Substitutions in a nanobody modelled against a HEPN domain protein

The target was a HEPN domain protein from Methanobrevibacter, or possibly one domain of it. The site was a patch of helix and adjoining loops.

Target sequence: MGFDWNKFYDVGIFLLDYSDKEEYQRSGIGRLYYACFGESRLYYEKAFLSVLPSKDSHSILIATLENSIYEEEQELGEYLHKLRNSRNRADYGVKLKRYDVNNSRNNAKLILKLLDEFYRNPVRPI

Starting nanobody: EVQLVESGGGLVQAGGSLRLSCAASGSISSAFQTGWYRQAPGKQRVVVASILGGDIPEYSNSVKGRFTISRDNAKNTVYLQMNSLKPEDTAVYYCWLITLSGEKYWGQGTQVTVSS

Co-folded model of the target and the binder:
Amino acid sequence: MGFDWNKFYDVGIFLLDYSDKEEYQRSGIGRLYYACFGESRLYYEKAFLSVLPSKDSHSILIATLENSIYEEEQELGEYLHKLRNSRNRADYGVKLKRYDVNNSRNNAKLILKLLDEFYRNPVRPI
Amino acid sequence: EVQLVESGGGLVQAGGSLRLSCAASGSISSAFQTGWYRQAPGKQRVVVASILGGDIPEYSNSVKGRFTISRDNAKNTVYLQMNSLKPEDTAVYYCWLITLSGEKYWGQGTQVTVSS
Repeated sequence: MGFDWNKFYDVGIFLLDYSDKEEYQRSGIGRLYYACFGESRLYYEKAFLSVLPSKDSHSILIATLENSIYEEEQELGEYLHKLRNSRNRADYGVKLKRYDVNNSRNNAKLILKLLDEFYRNPVRPI
Repeated sequence: EVQLVESGGGLVQAGGSLRLSCAASGSISSAFQTGWYRQAPGKQRVVVASILGGDIPEYSNSVKGRFTISRDNAKNTVYLQMNSLKPEDTAVYYCWLITLSGEKYWGQGTQVTVSS
């Protein structure tokens, strides 16, 4: 129906695997984050029957998930928060740490796996 | 920027009731979300109730049917009415608030102790 944010995950992984040079690693982390943010936003809008405000949508999404009454959503929010921190370092930091790259891969994969599981076995009752 | 102060805790018999209040220093009409969590000694915090945008309340299964969250925008206050209290409800209760900019605030907490 709309853009498939999972395509940004594919681009992110491609960039990380293509070269160890920092510009590819930093760009890859960015794509991983926006894939996960895009998919998490879609989940939020369906599950909470609400639309995120146009400003500060990243911070609001993460804070709302982290404070959910459901532990599954809290876990999603915590990993999305960690991935955003890695994206901020990749975009603005003077140095990129090796564990930021590795954690970004692992966190992005886990986020998308959690979202797929939420689709198959909804966390929230109607 | 926003201060939250909880009150209304205390000692109560099992089966009793308490009403917690959370007074905010700023307008709660500008809050995106507000809620209550509790933390018992040695345990992880548990979110027990929240009011999502559009004023829709949500409750954990452990308190559904017994607790009611509400807010009074004129008084800048969020409430938690706790009925049919059980010893396992014993904890420090904290209110929290998420602003429209995504900032999170927490109160200092109020102790609730339910005796058997």

Residues are numbered sequentially along each chain, without an antibody numbering scheme. All structures and binding effects here were computed and are not experimental findings.

At the start, the binder's CDR1 rested Phe32 against target Pro53 and Ile60. CDR2 set Leu52 against target Phe48 and paired Glu58 with target Arg124. CDR3 lay along the target helix bearing Ala63, Glu66 and Asn67. Each variant was built on the best design so far, the template, and compared with it. Substitutions always refer to the binder.

Following p.Glu58Trp, p.Gly102Gln and p.Lys104His, the complex showed severely impaired predicted binding, and the nanobody could not be placed with confidence. Glu58 and CDR3's Lys104 had formed salt bridges with target Arg124 and Glu66, while Gly102 had grazed target Ser59, Ile60 and Ala63. Losing the charge pairs may have mattered, but the effects could not be separated.

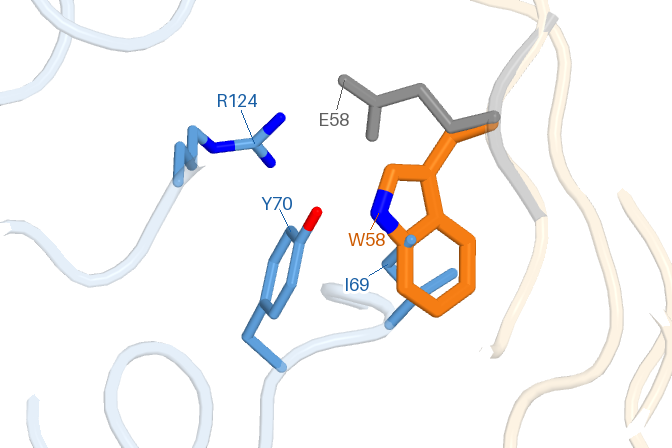
The p.Glu58Trp substitution overlaid on the template's pose near target Ile69 and Arg124, with the old side chain gray, the new one orange and target residues blue. Throughout, dashed lines are the polar contacts of just the one model drawn; the text counts only contacts that most of the models share.

Predicted engagement by the p.Gly102Ile variant waned sharply, leaving no reliable pose. Glycine has no side chain and adopts backbone angles that other residues resist. Its light touch on the target helix may therefore have reflected a tight space or a demanding turn in CDR3.

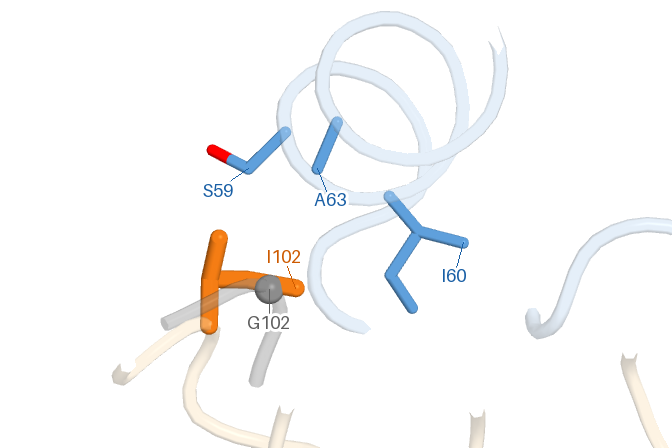
The p.Gly102Ile substitution beside target Ser59, Ile60 and Ala63.

Relative to the template, p.Phe32Leu, p.Thr99Asp and p.Gly102Glu greatly weakened the modelled association, and the pose became uncertain. The ring that had lain on target Pro53 and Ile60 was gone, and acids replaced CDR3 residues that had skimmed Ile60. Replacing the glycine might alone have been enough.

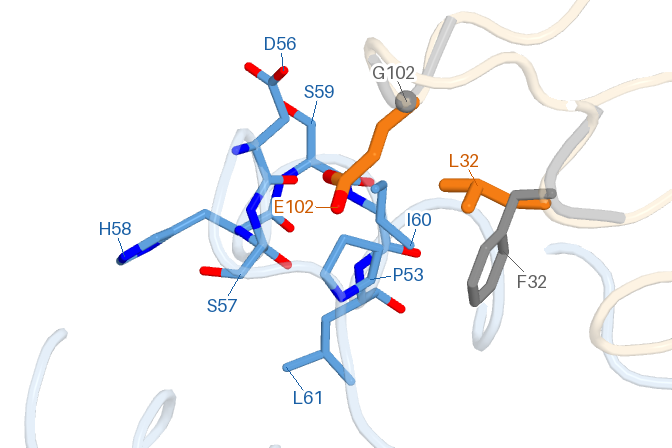
The p.Phe32Leu and p.Gly102Glu substitutions overlaid on the template's pose near target Pro53, Asp56, Ser59 and Ile60.

The combination of p.Phe32Pro, p.Gln33Gly and p.Gly102Ser badly compromised predicted affinity, with no convincing placement. Gln33 in CDR1 had only brushed target Thr64. Serine is small, but the simultaneous loss of the Phe32 ring left it unclear whether position 102 could accept it.

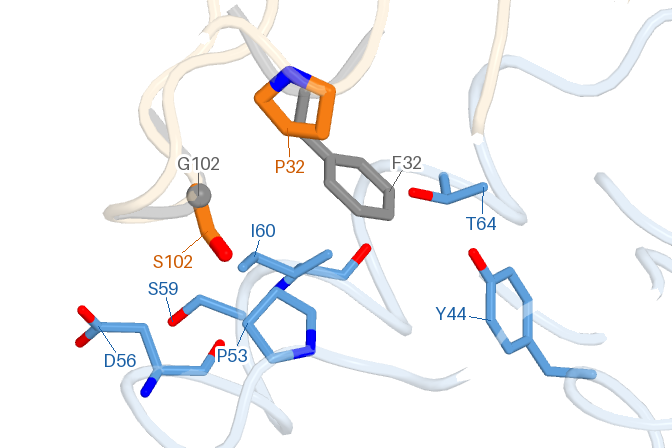
The p.Phe32Pro and p.Gly102Ser substitutions overlaid on the template's pose near target Pro53, Ser59 and Ile60.

Following p.Phe32Tyr and p.Ser101Arg, the complex showed improved predicted binding, and this variant became the template. Tyrosine kept the packing on target Pro53 and Ile60 and, now carrying a hydroxyl, hydrogen-bonded to target Tyr44. In CDR3, Ser101 had hovered near target Asp56, Ser59 and Ile60, whereas the longer arginine lay against Asp56. Either substitution could have helped.

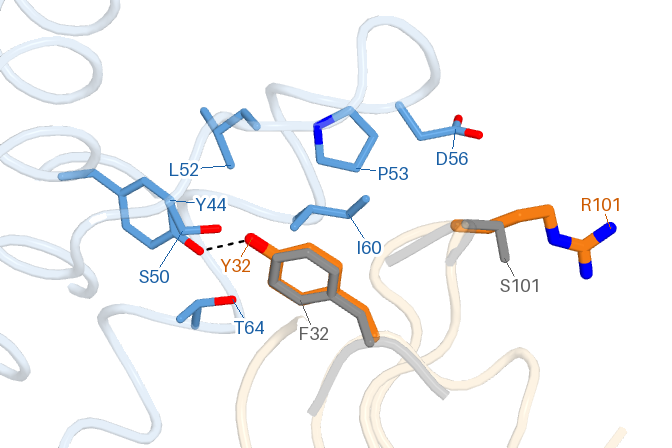
The p.Phe32Tyr and p.Ser101Arg substitutions with target Tyr44, Pro53, Asp56 and Ile60.

Modelled engagement by the p.Gly102His variant fell steeply, and no dependable pose remained. A polar ring beside target Ser59, Ile60 and Ala63 fared like the hydrophobic isoleucine, which pointed to space or backbone shape more than polarity.

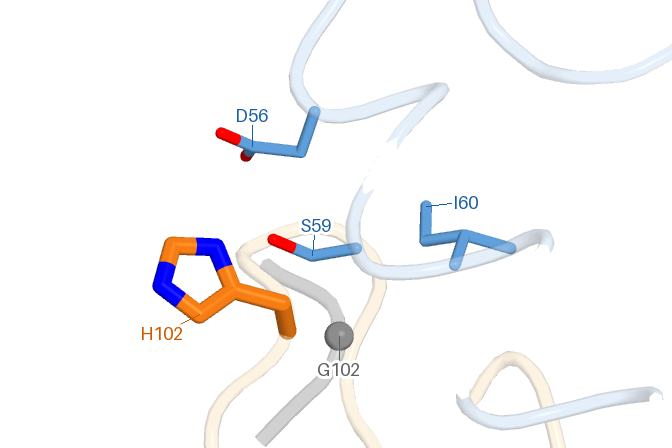
The p.Gly102His substitution beside target Asp56, Ser59 and Ile60.

Relative to the template, p.Leu52Phe strengthened the predicted association and was carried forward. Leucine had packed only on target Phe48, while phenylalanine also reached target Ser50 and Thr64. The broader ring probably covered this surface more fully.

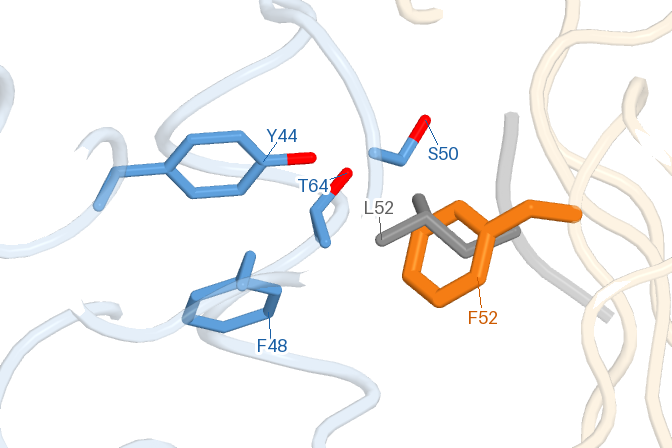
The p.Leu52Phe substitution with target Phe48, Ser50 and Thr64.

The p.Arg101Ser reversion reduced predicted affinity, so arginine stayed. Packing on target Asp56 gave way to the earlier glancing contacts, indicating that Arg101 contributed in its own right. Its reach and positive charge plausibly suited the acidic neighbour, although no salt bridge was seen.

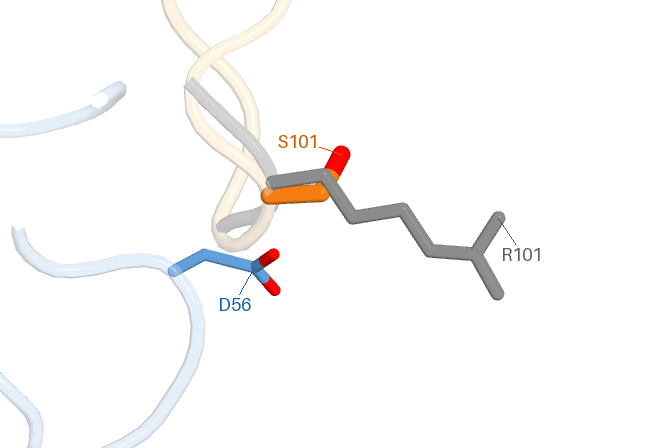
The p.Arg101Ser substitution next to target Asp56.

Following p.Tyr59Glu and p.Trp96Phe, the complex showed impaired predicted binding. Binder position 59 still only grazed target Ile69, and CDR3's Phe96 packed on target Asn67 as tryptophan had. Binder Gln33 even gained a hydrogen bond to the Asn67 backbone, and Glu58 gained packing on Ile69. These contacts did not explain the decline.

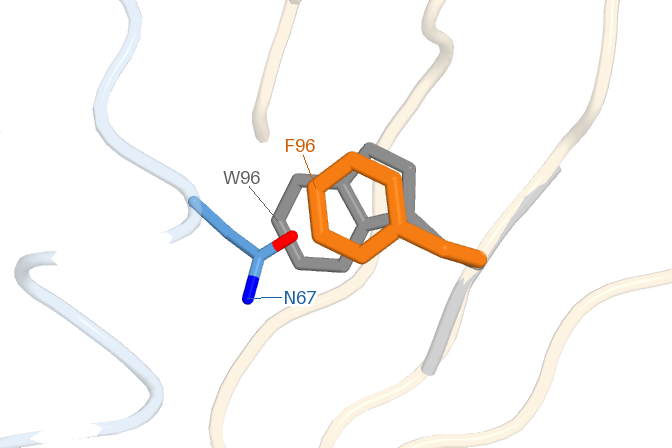
The p.Trp96Phe substitution next to target Asn67.

Predicted engagement by the variant carrying p.Glu58Asn and p.Leu100Met dropped heavily, without a trustworthy pose. Neutral asparagine could not reproduce the salt bridge to target Arg124, while CDR3's Leu100 had made only faint contact with target Lys55, Asp56 and Ile60. The lost charge was a plausible cause, but it was not tested alone.

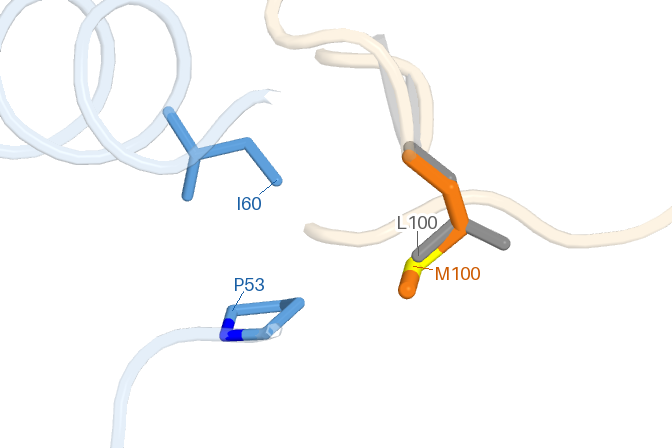
The p.Leu100Met substitution near target Pro53 and Ile60.

Relative to the template, p.Gln33Ser, p.Phe52Arg and p.Pro57Thr strengthened the modelled association, and all three were kept. Arg52 still packed on target Phe48 and added hydrogen bonds to that residue's backbone and to target Ser50. Arginine suits such a mixed surface because its long stem can lie on a ring while its tip donates hydrogen bonds. Neither Ser33 nor CDR2's Thr57 held a steady target contact, and binder positions 32 and 52 no longer packed on target Thr64. Arg52 was the likeliest contributor, though indirect effects of the other two remained possible.

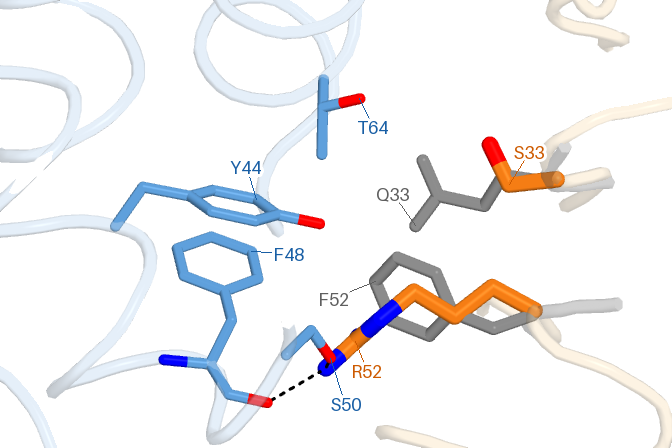
The p.Phe52Arg and p.Gln33Ser substitutions with target Phe48, Ser50 and Thr64.

The p.Tyr32Thr substitution severely compromised predicted affinity. The hydrogen bond to target Tyr44 and the packing on Pro53 and Ile60 gave way to marginal contact with target Ile60 and Thr64. Threonine retained a hydroxyl but apparently lacked the reach and flat surface of the ring.

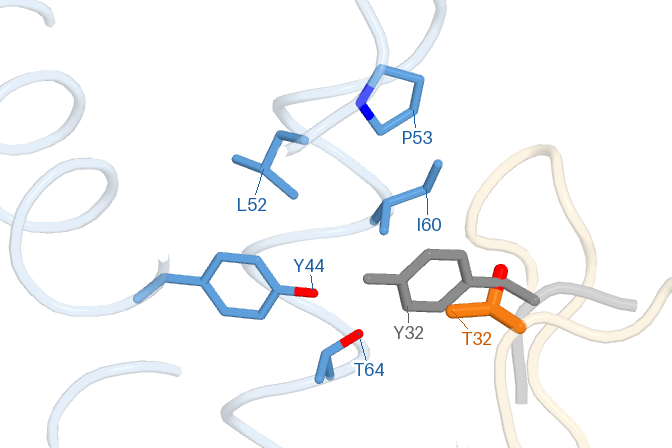
The p.Tyr32Thr substitution with target Tyr44, Pro53, Ile60 and Thr64.

Following p.Arg52Tyr and p.Ile98Trp, predicted binding was far poorer and the placement unreliable. Arg52 had hydrogen-bonded to target Phe48 and Ser50, and CDR3's Ile98 had packed on target Ala63 and Asn67. Since position 52 had accepted a ring before, crowding by Trp98 was a reasonable but unproven explanation.

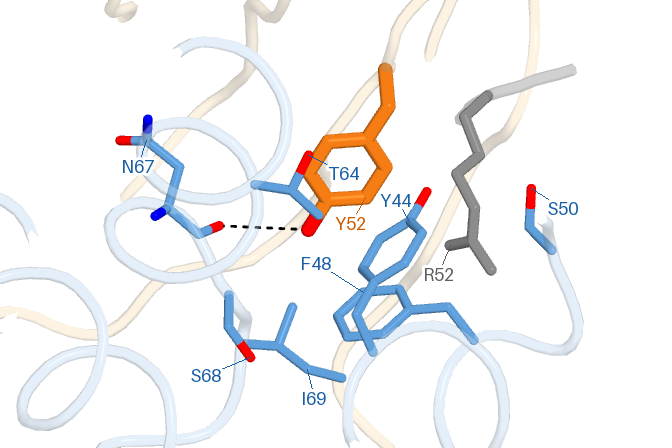
The p.Arg52Tyr substitution with target Phe48, Ser50 and Thr64.

Expected engagement by the variant with p.Gly102Tyr and p.Lys104Leu waned dramatically, and no clear pose emerged. It put a large ring where glycine had skirted the target helix and removed the charge that had paired with target Glu66. Either could have accounted for the result.

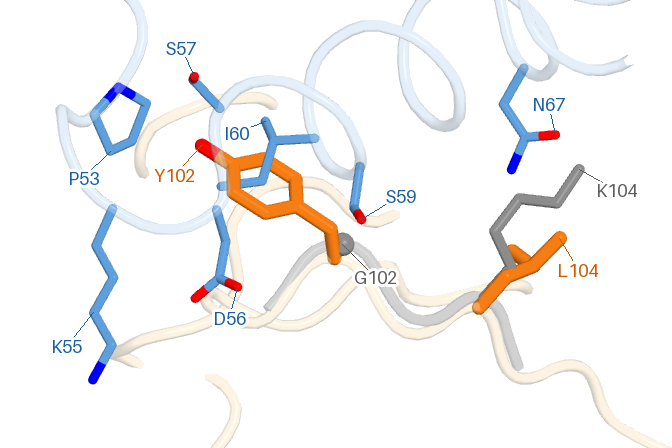
The p.Gly102Tyr and p.Lys104Leu substitutions overlaid on the template's pose near target Ser59, Ile60 and Asn67.

Relative to the template, p.Lys104Gly greatly weakened the predicted association. Lysine had packed on target Ala63 and formed a salt bridge with Glu66, whereas glycine kept no lasting contact. This isolated the importance of Lys104, though it did not distinguish charge from packing or from added loop flexibility.

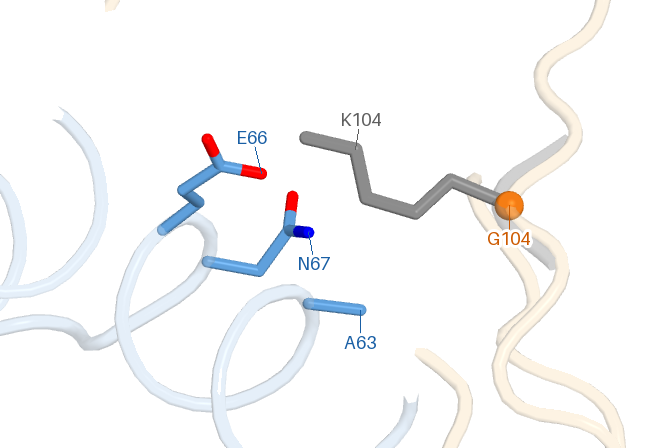
The p.Lys104Gly substitution near target Ala63, Glu66 and Asn67.

The best design differed from the start by p.Phe32Tyr, p.Gln33Ser, p.Leu52Arg, p.Pro57Thr and p.Ser101Arg. Its predicted binding was far better, and its interface was modelled with confidence.

Final nanobody: EVQLVESGGGLVQAGGSLRLSCAASGSISSAYSTGWYRQAPGKQRVVVASIRGGDITEYSNSVKGRFTISRDNAKNTVYLQMNSLKPEDTAVYYCWLITLRGEKYWGQGTQVTVSS

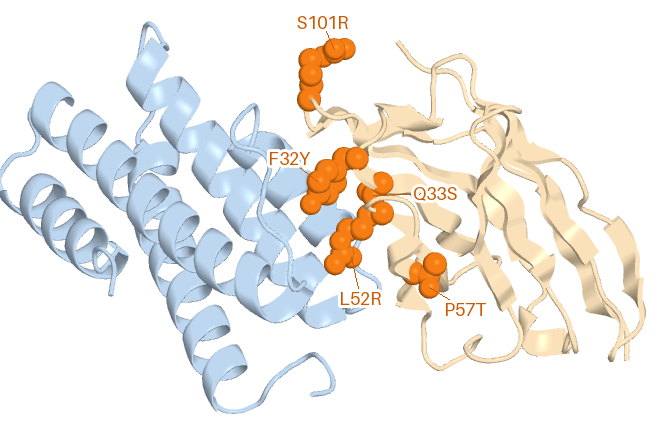
The whole final complex, with the target pale blue, the binder pale orange and side chains that differ from the start as orange spheres.

For this target, the predictions favored an aromatic residue at binder position 32, with tyrosine covering target Pro53 and Ile60 and bonding to Tyr44. They favored a long side chain at 52 against target Phe48 and Ser50, with arginine in the best design, along with Arg101 against target Asp56 and Lys104 paired with target Glu66.

Other binder contacts were retained without being tested individually: Glu58 with target Arg124, and Trp96 and Ile98 against target Asn67. In the final framework, Val47 packed on target Asn67, Ser68 and Ile69, and Arg45 bonded to the Glu66 backbone.

The predictions argued against shrinking positions 32, 101 or 104 and, less directly, against removing the acid at 58 or enlarging 98. Most consistently, they favored leaving Gly102 alone: it made little contact, yet every variant that replaced it was predicted to bind far worse.